# Reshaping a nanobody against an AMP-binding enzyme domain

The target is an AMP-binding enzyme C-terminal domain-containing protein from Actinomycetes.

Target sequence: MGRAGDRIGGAFMIPVNDVESELLRHPGVQDVALVGYPDGQGGELACAVVVPAGAHQVTLEELREYLGGLGMTYWYMPTRLVCVDALPRNGMGKVRKVSLRRWLKGEVSFDDALTDV

Starting nanobody, numbered sequentially: QVQLVETGGGLVQTGGSLRLSCKASGRTLSDLDTGWFRQAPGKERDFVAKISKYGGRTTYADSVKGRFTISRDNASNMVYLLMNNLKPEDTAVYYCAASRIYDEYGTPPSYFQYWGQGTQVTVSS

Predicted structure:
Amino acid sequence: MGRAGDRIGGAFMIPVNDVESELLRHPGVQDVALVGYPDGQGGELACAVVVPAGAHQVTLEELREYLGGLGMTYWYMPTRLVCVDALPRNGMGKVRKVSLRRWLKGEVSFDDALTDV
Amino acid sequence: QVQLVETGGGLVQTGGSLRLSCKASGRTLSDLDTGWFRQAPGKERDFVAKISKYGGRTTYADSVKGRFTISRDNASNMVYLLMNNLKPEDTAVYYCAASRIYDEYGTPPSYFQYWGQGTQVTVSS
Repeated sequence: MGRAGDRIGGAFMIPVNDVESELLRHPGVQDVALVGYPDGQGGELACAVVVPAGAHQVTLEELREYLGGLGMTYWYMPTRLVCVDALPRNGMGKVRKVSLRRWLKGEVSFDDALTDV
Repeated sequence: QVQLVETGGGLVQTGGSLRLSCKASGRTLSDLDTGWFRQAPGKERDFVAKISKYGGRTTYADSVKGRFTISRDNASNMVYLLMNNLKPEDTAVYYCAASRIYDEYGTPPSYFQYWGQGTQVTVSS
């Protein structure tokens, strides 16, 4: 089930691990991390940072339709898709989400986020 | 390592046209999102256009939509910006940029890892 306290957003409290688990089952997704980004109004929305499987471009609409078909409420779904070559992981295989959030805020380059310990 | 070199800048009259070219070396542009930015004196770099590595999807700034066309030629490893109906406010240094990242909303400069040296475009009234 993942970490019980991993949540994104204000009023909606998105269940990050559940959403990540469902996205990982999509055949176009090799790896994924769901991270918060500011909505500009004091809250957060979810960005899916995806390593695509194969040459096909997954789209945000495709992933949202997939999640909707599984019965997921629309306010849990990612509102932004970013596709990358690899996710920054520590030696235990855990995604370093602080690094991803800093990159999404423009505080570091993606290459620095990948190598940040 | 990726090197980007812009050519094709110059002086052009209002209403005229110009085509910028960007040659990449070190990596194939089919593996990169590629785009153009511009910077007028004393201003920040503004997004102009980008073309996605995935299927060649294009994105344009509102100020250039319908006037500028970005395209890519994978055989020559070139990206182009065709600029039609140029206006004095288009005057700027234009930079070619490339990213290993796909982000539909990734138009800020921080999403691009590789940059050219720029080419001057001046639109006279």

Every structure and effect on binding here is a computational prediction, presumably a sensible guess but never measured.

## CDR3 along the target's strands

Trial 1 combines Tyr102Val, Asp103Gln and Gln113Phe and is predicted to be strongly deleterious. In the starting binder, Tyr102 shares a backbone hydrogen bond with target Cys83, Asp103 forms a salt bridge with target Arg80, and Gln113 grazes target Phe110 and Asp111. The variant cannot be placed reliably, so the missing negative charge is only a suspect.

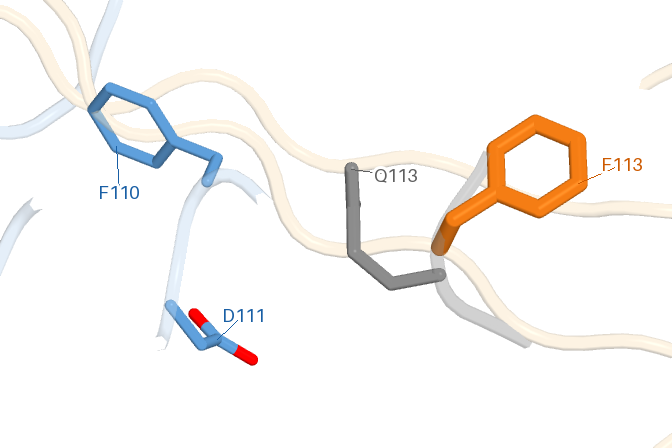
Gln113Phe overlaid on the earlier pose near target Phe110 and Asp111, with the old side chain gray, the new orange and the target blue. Only one of the repeated predictions is pictured each time, with dashes for its possible hydrogen bonds; a bond that most other predictions lack is treated as absent in the text.

Trial 2, Tyr54Phe with Arg100Lys, is expected to reduce affinity. Binder Tyr54 rests against target Gln57, while Arg100 bridges to target Asp85 and Asp111. No dependable pose emerges, but lysine may span these acids less well than arginine's broad guanidinium group.

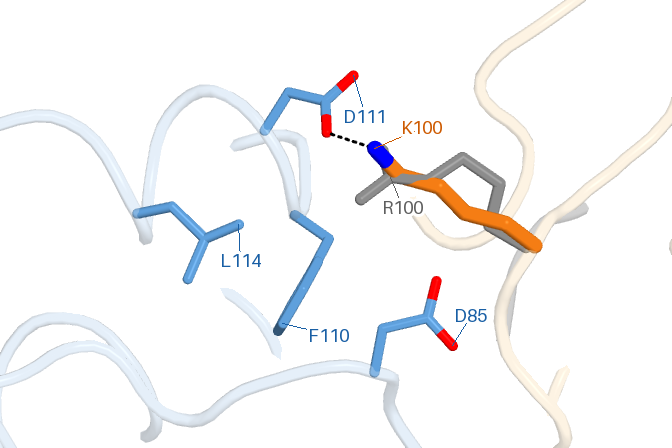
Arg100Lys near target Asp85 and Asp111.

In trial 3, Tyr54Phe, Asp103Leu and Tyr111Phe underperform badly in silico. The binder's original Tyr111 lies against target Trp103 and Leu104, hydrogen bonding to Arg80 and the Leu104 backbone. The new arrangement is uncertain, though depriving Arg80 of its polar partners is plausibly costly.

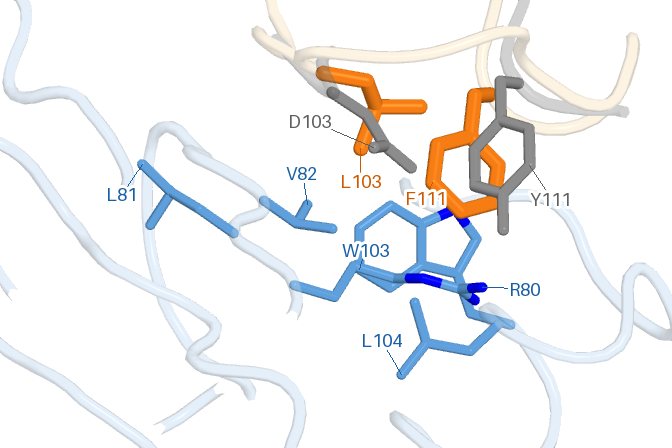
Tyr111Phe and Asp103Leu around target Arg80, Val82 and Leu104.

Trial 4 pairs Arg100Lys with Tyr102His and is predicted to be very harmful. It alters both the arginine serving the target's aspartates and the ring covering target Cys83. Without a trustworthy pose, their contributions remain unclear.

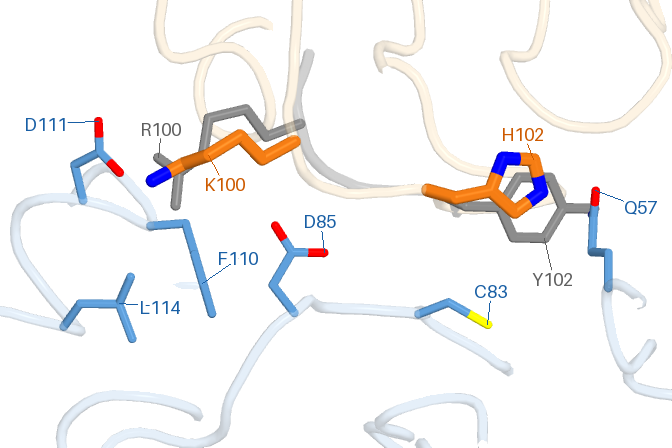
Tyr102His and Arg100Lys near target Cys83, Asp85 and Asp111.

## Around target Arg80 and Trp103

Trial 5 introduces Lys53Arg and Tyr105Gln, which are predicted to be beneficial and carry forward into the current lead. Binder position 53 has no consistent target contact with either residue, and Gln105 leans on target Arg80 as the tyrosine did. These contacts do not explain the gain.

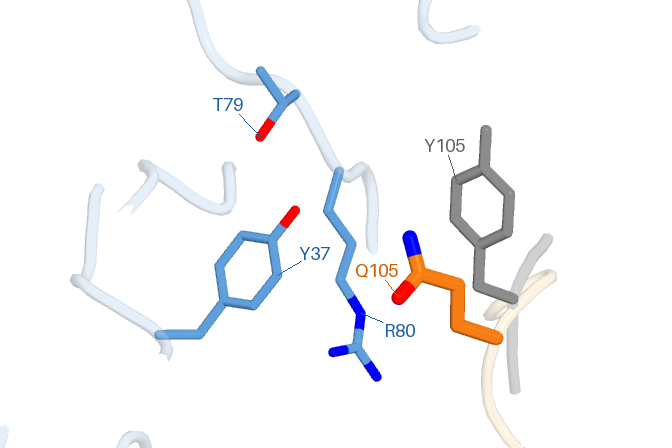
Tyr105Gln beside target Tyr37, Thr79 and Arg80.

Arg100Leu and Tyr111Arg, in trial 6, are expected to hurt. Binder Leu100 gives up the salt bridges and only brushes target Cys83. Binder Arg111 hydrogen bonds to the backbone of target Trp103 and Leu104 but brings positive charge close to Arg80. These electrostatic costs probably outweigh the new bonds, including one from binder Gln105 to the target's Thr79 backbone.

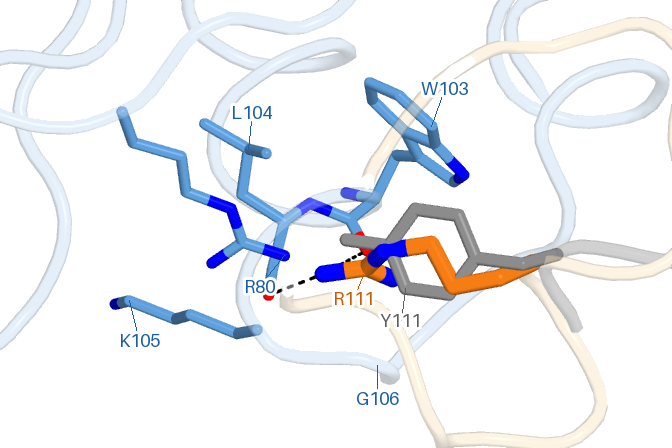
Tyr111Arg near target Arg80, Trp103 and Leu104.

Trial 7 makes Arg100Glu, Ser110Gly and Tyr111Lys, and is expected to reduce affinity sharply. Binder Ser110 has only glancing contacts to lose, and the variant finds no convincing placement. In the old pose, its Glu100 would face the target's aspartates and its Lys111 would face target Arg80, suggesting repulsion at both sites.

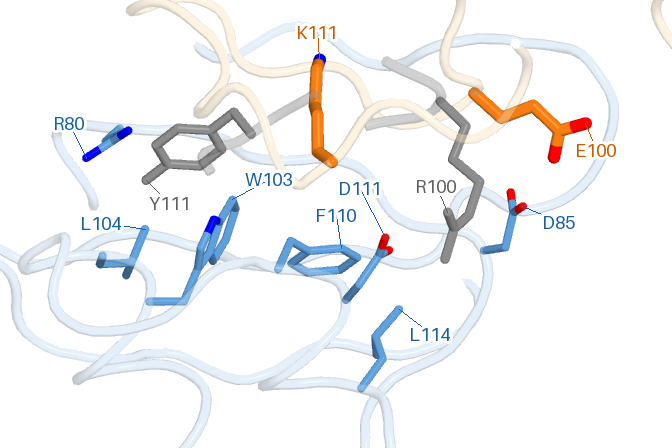
Tyr111Lys and Arg100Glu with target Arg80, Asp85 and Asp111.

With Tyr54Leu, Pro108Ala and Ser110His, trial 8 outperforms the current lead in silico by a wide margin and replaces it. Where serine skimmed the surface, binder His110 nestles against target Trp103 and Gly106 and hydrogen bonds to the backbone of Trp103 and Leu104. Binder Leu54 stays against target Gln57 without the tyrosine's hydrogen bond, and position 108 still makes no lasting contact.

Elsewhere, binder Arg57 gains a salt bridge to target Glu61, and Gln105 bonds to the target's Thr79 backbone. Histidine's longer reach and polar ring offer an attractive explanation, but no variant isolates it.

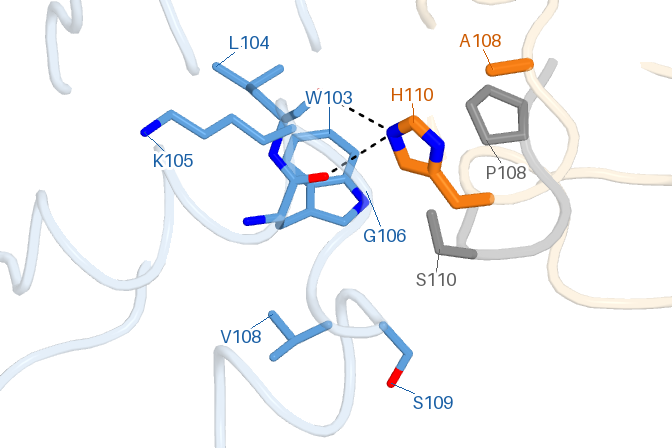
Ser110His and Pro108Ala with target Trp103, Leu104 and Gly106.

Trial 9 brings Arg57Tyr, Asp103Glu and Tyr111Trp, together predicted to be highly deleterious. The bridge to target Glu61 disappears, and binder Glu103 loses the Arg80 bridge despite keeping its charge, suggesting that length matters. Binder Trp111 touches target Val82, Trp103 and Leu104 but lacks the tyrosine's hydrogen bonds. Binder Gln105 also lets go of target Thr79 and Arg80.

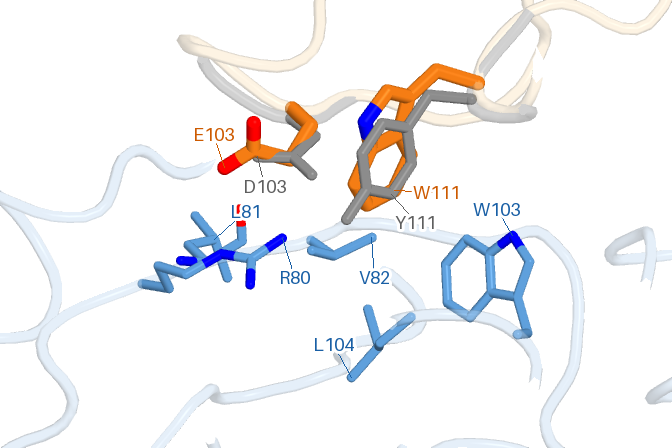
Tyr111Trp and Asp103Glu near target Arg80, Val82 and Trp103.

In trial 10, Gln105Lys, Gly106Val and His110Arg are expected to hurt considerably. Binder Lys105 loses the bond to target Thr79 and puts positive charge near Arg80, which binder position 106 only grazes before and after. Binder Arg110 trades target Trp103 and Leu104 for a bond to the target's Gly106 backbone, while neighboring Tyr111 loses its hydrogen bonds. The whole polar network appears to loosen.

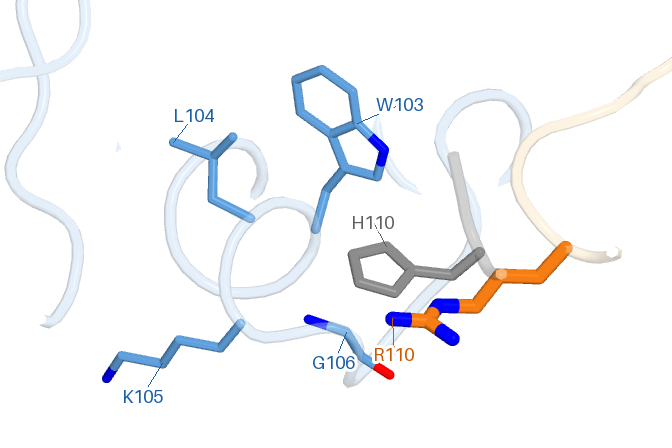
His110Arg beside target Trp103, Leu104 and Gly106.

## CDR2 beside target Gln57 and Glu61

Trial 11, comprising Leu54Asp, Arg57Ser and Tyr102Met, greatly underperforms in silico. CDR2 loses its hold on target Gln57 and Glu61. Binder Met102 keeps the backbone bond to target Cys83, which needs no particular side chain, but drops contact with Leu81. The CDR2 losses look more serious, although methionine may contribute.

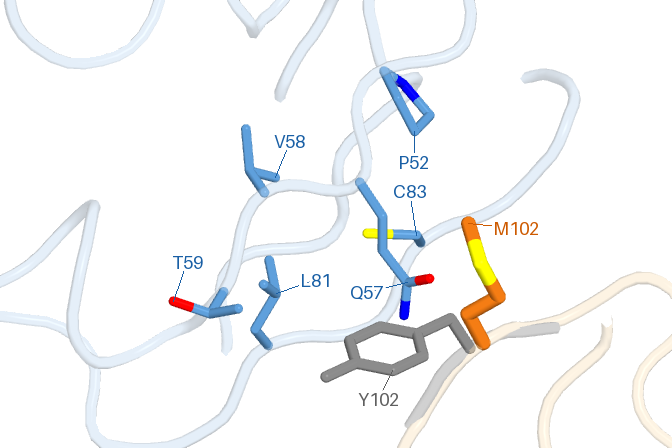
Tyr102Met among target Gln57, Leu81 and Cys83.

Arg53Thr and Arg57Asn make up trial 12 and are predicted to be harmful. Binder Arg53 has only a faint contact with target Gln57 to surrender. The likelier cause is that short, neutral Asn57 cannot keep the salt bridge to target Glu61.

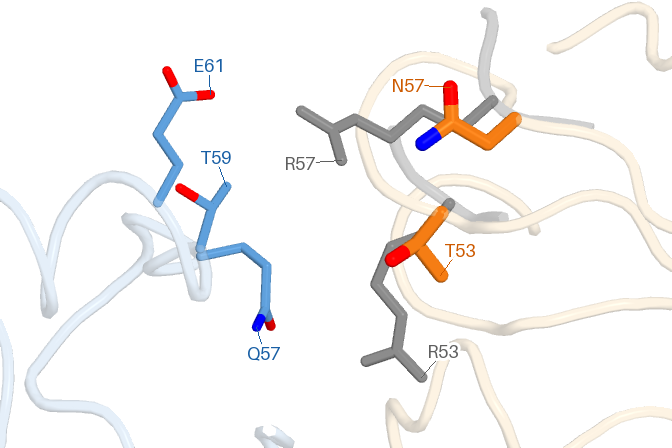
Arg57Asn and Arg53Thr near target Gln57, Thr59 and Glu61.

## The hydrophobic patch and its charged rim

Trial 13 combines Arg100Met, Ile101Asn and Tyr102Lys and is expected to reduce affinity severely. In the current lead, Ile101 sits against a hydrophobic patch of target Val84, Trp103 and Phe110. The variant's pose is unresolved, but a polar amide should suit that patch poorly, and the flanking arginine and aromatic ring are gone too.

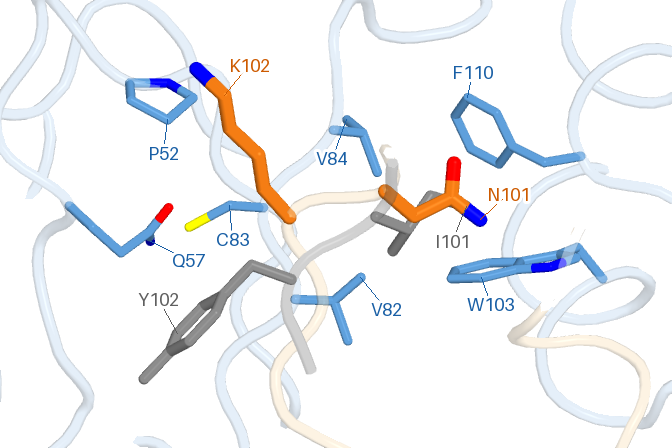
Ile101Asn and Tyr102Lys overlaid on the earlier pose near target Cys83, Val84, Trp103 and Phe110.

In trial 14, Arg57Gln, Ile101Thr and Asp103Asn are predicted to be strongly deleterious. Binder Thr101 still reaches the patch, though with less nonpolar surface. The bridges to target Glu61 and Arg80 vanish, and binder Gln105 and Tyr111 also lose their hold on Arg80. Added contacts from binder Arg100 and His110 apparently cannot compensate.

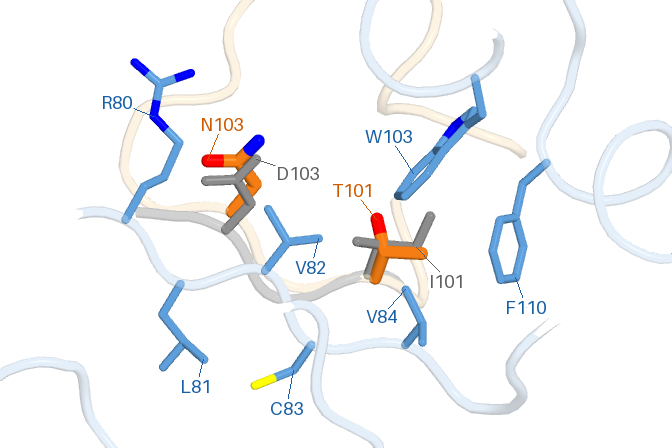
Ile101Thr and Asp103Asn with target Arg80, Val84 and Trp103.

Trial 15 tries Arg57Ser, Ile101Leu and Asp103Ser, and underperforms in silico, though less severely. The same bridges disappear, along with some contacts from binder Gln105 and Tyr111. However, binder Leu101 extends across the patch to target Val82, and Ser103 hydrogen bonds to the target's Leu81 backbone. Either could soften the loss.

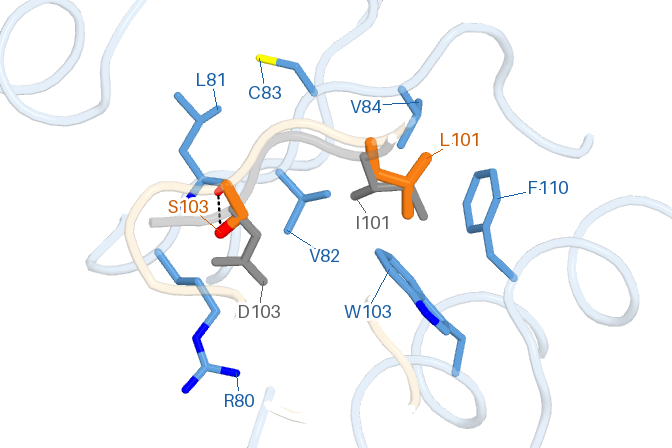
Ile101Leu and Asp103Ser with target Leu81, Val82 and Val84.

Trial 16 introduces Gly55Pro, Glu104Asp and Tyr111Glu, which are expected to enhance affinity and are kept. Binder Glu111 exchanges the tyrosine's hydrogen bonds and ring contacts for a salt bridge to target Arg80. Binder Pro55, like the glycine, has no persistent contact, and Asp104 sheds a slight touch on target Leu81. Charge pairing is the most visible explanation, though changes in loop shape could contribute.

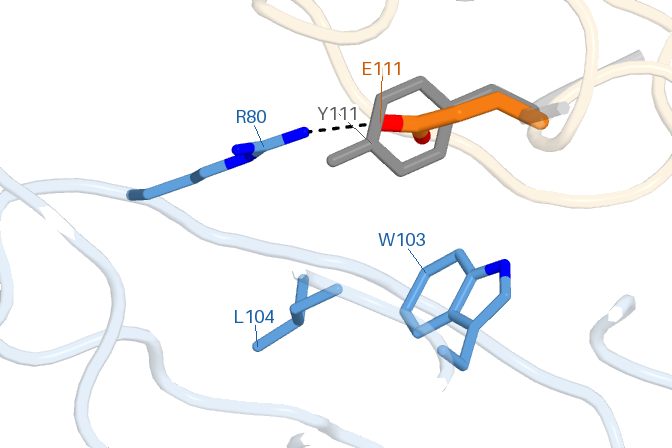
Tyr111Glu beside target Arg80, Trp103 and Leu104.

## What the target wants from a binder

The best design comes from trial 16 and far outperforms the start in silico, with a confidently predicted interface. It carries Lys53Arg, Tyr54Leu, Gly55Pro, Glu104Asp, Tyr105Gln, Pro108Ala, Ser110His and Tyr111Glu.

Final sequence: QVQLVETGGGLVQTGGSLRLSCKASGRTLSDLDTGWFRQAPGKERDFVAKISRLPGRTTYADSVKGRFTISRDNASNMVYLLMNNLKPEDTAVYYCAASRIYDDQGTAPHEFQYWGQGTQVTVSS

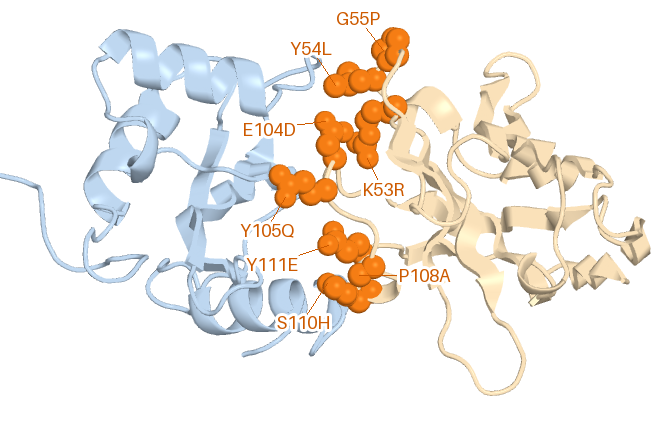
The final complex, with the target pale blue, the binder pale orange and side chains changed from the start as orange spheres.

The predictions favor complementary charges around a hydrophobic center, although every substitution was judged alongside others. On the binder, that means Arg100 for target Asp85 and Asp111, Arg57 for target Glu61, and Asp103 plus Glu111 for target Arg80.

They also favor a nonpolar residue like Ile101 on the target's hydrophobic patch, Tyr102 along target Cys83, and Leu54 against target Gln57. Binder Gln105 and His110 supply polar groups long enough to reach the target's backbone.

The changes to avoid, by these predictions, are positive charge near target Arg80, negative charge facing its aspartates, polar residues at binder position 101, and replacements that disturb the salt bridges, even conservative ones.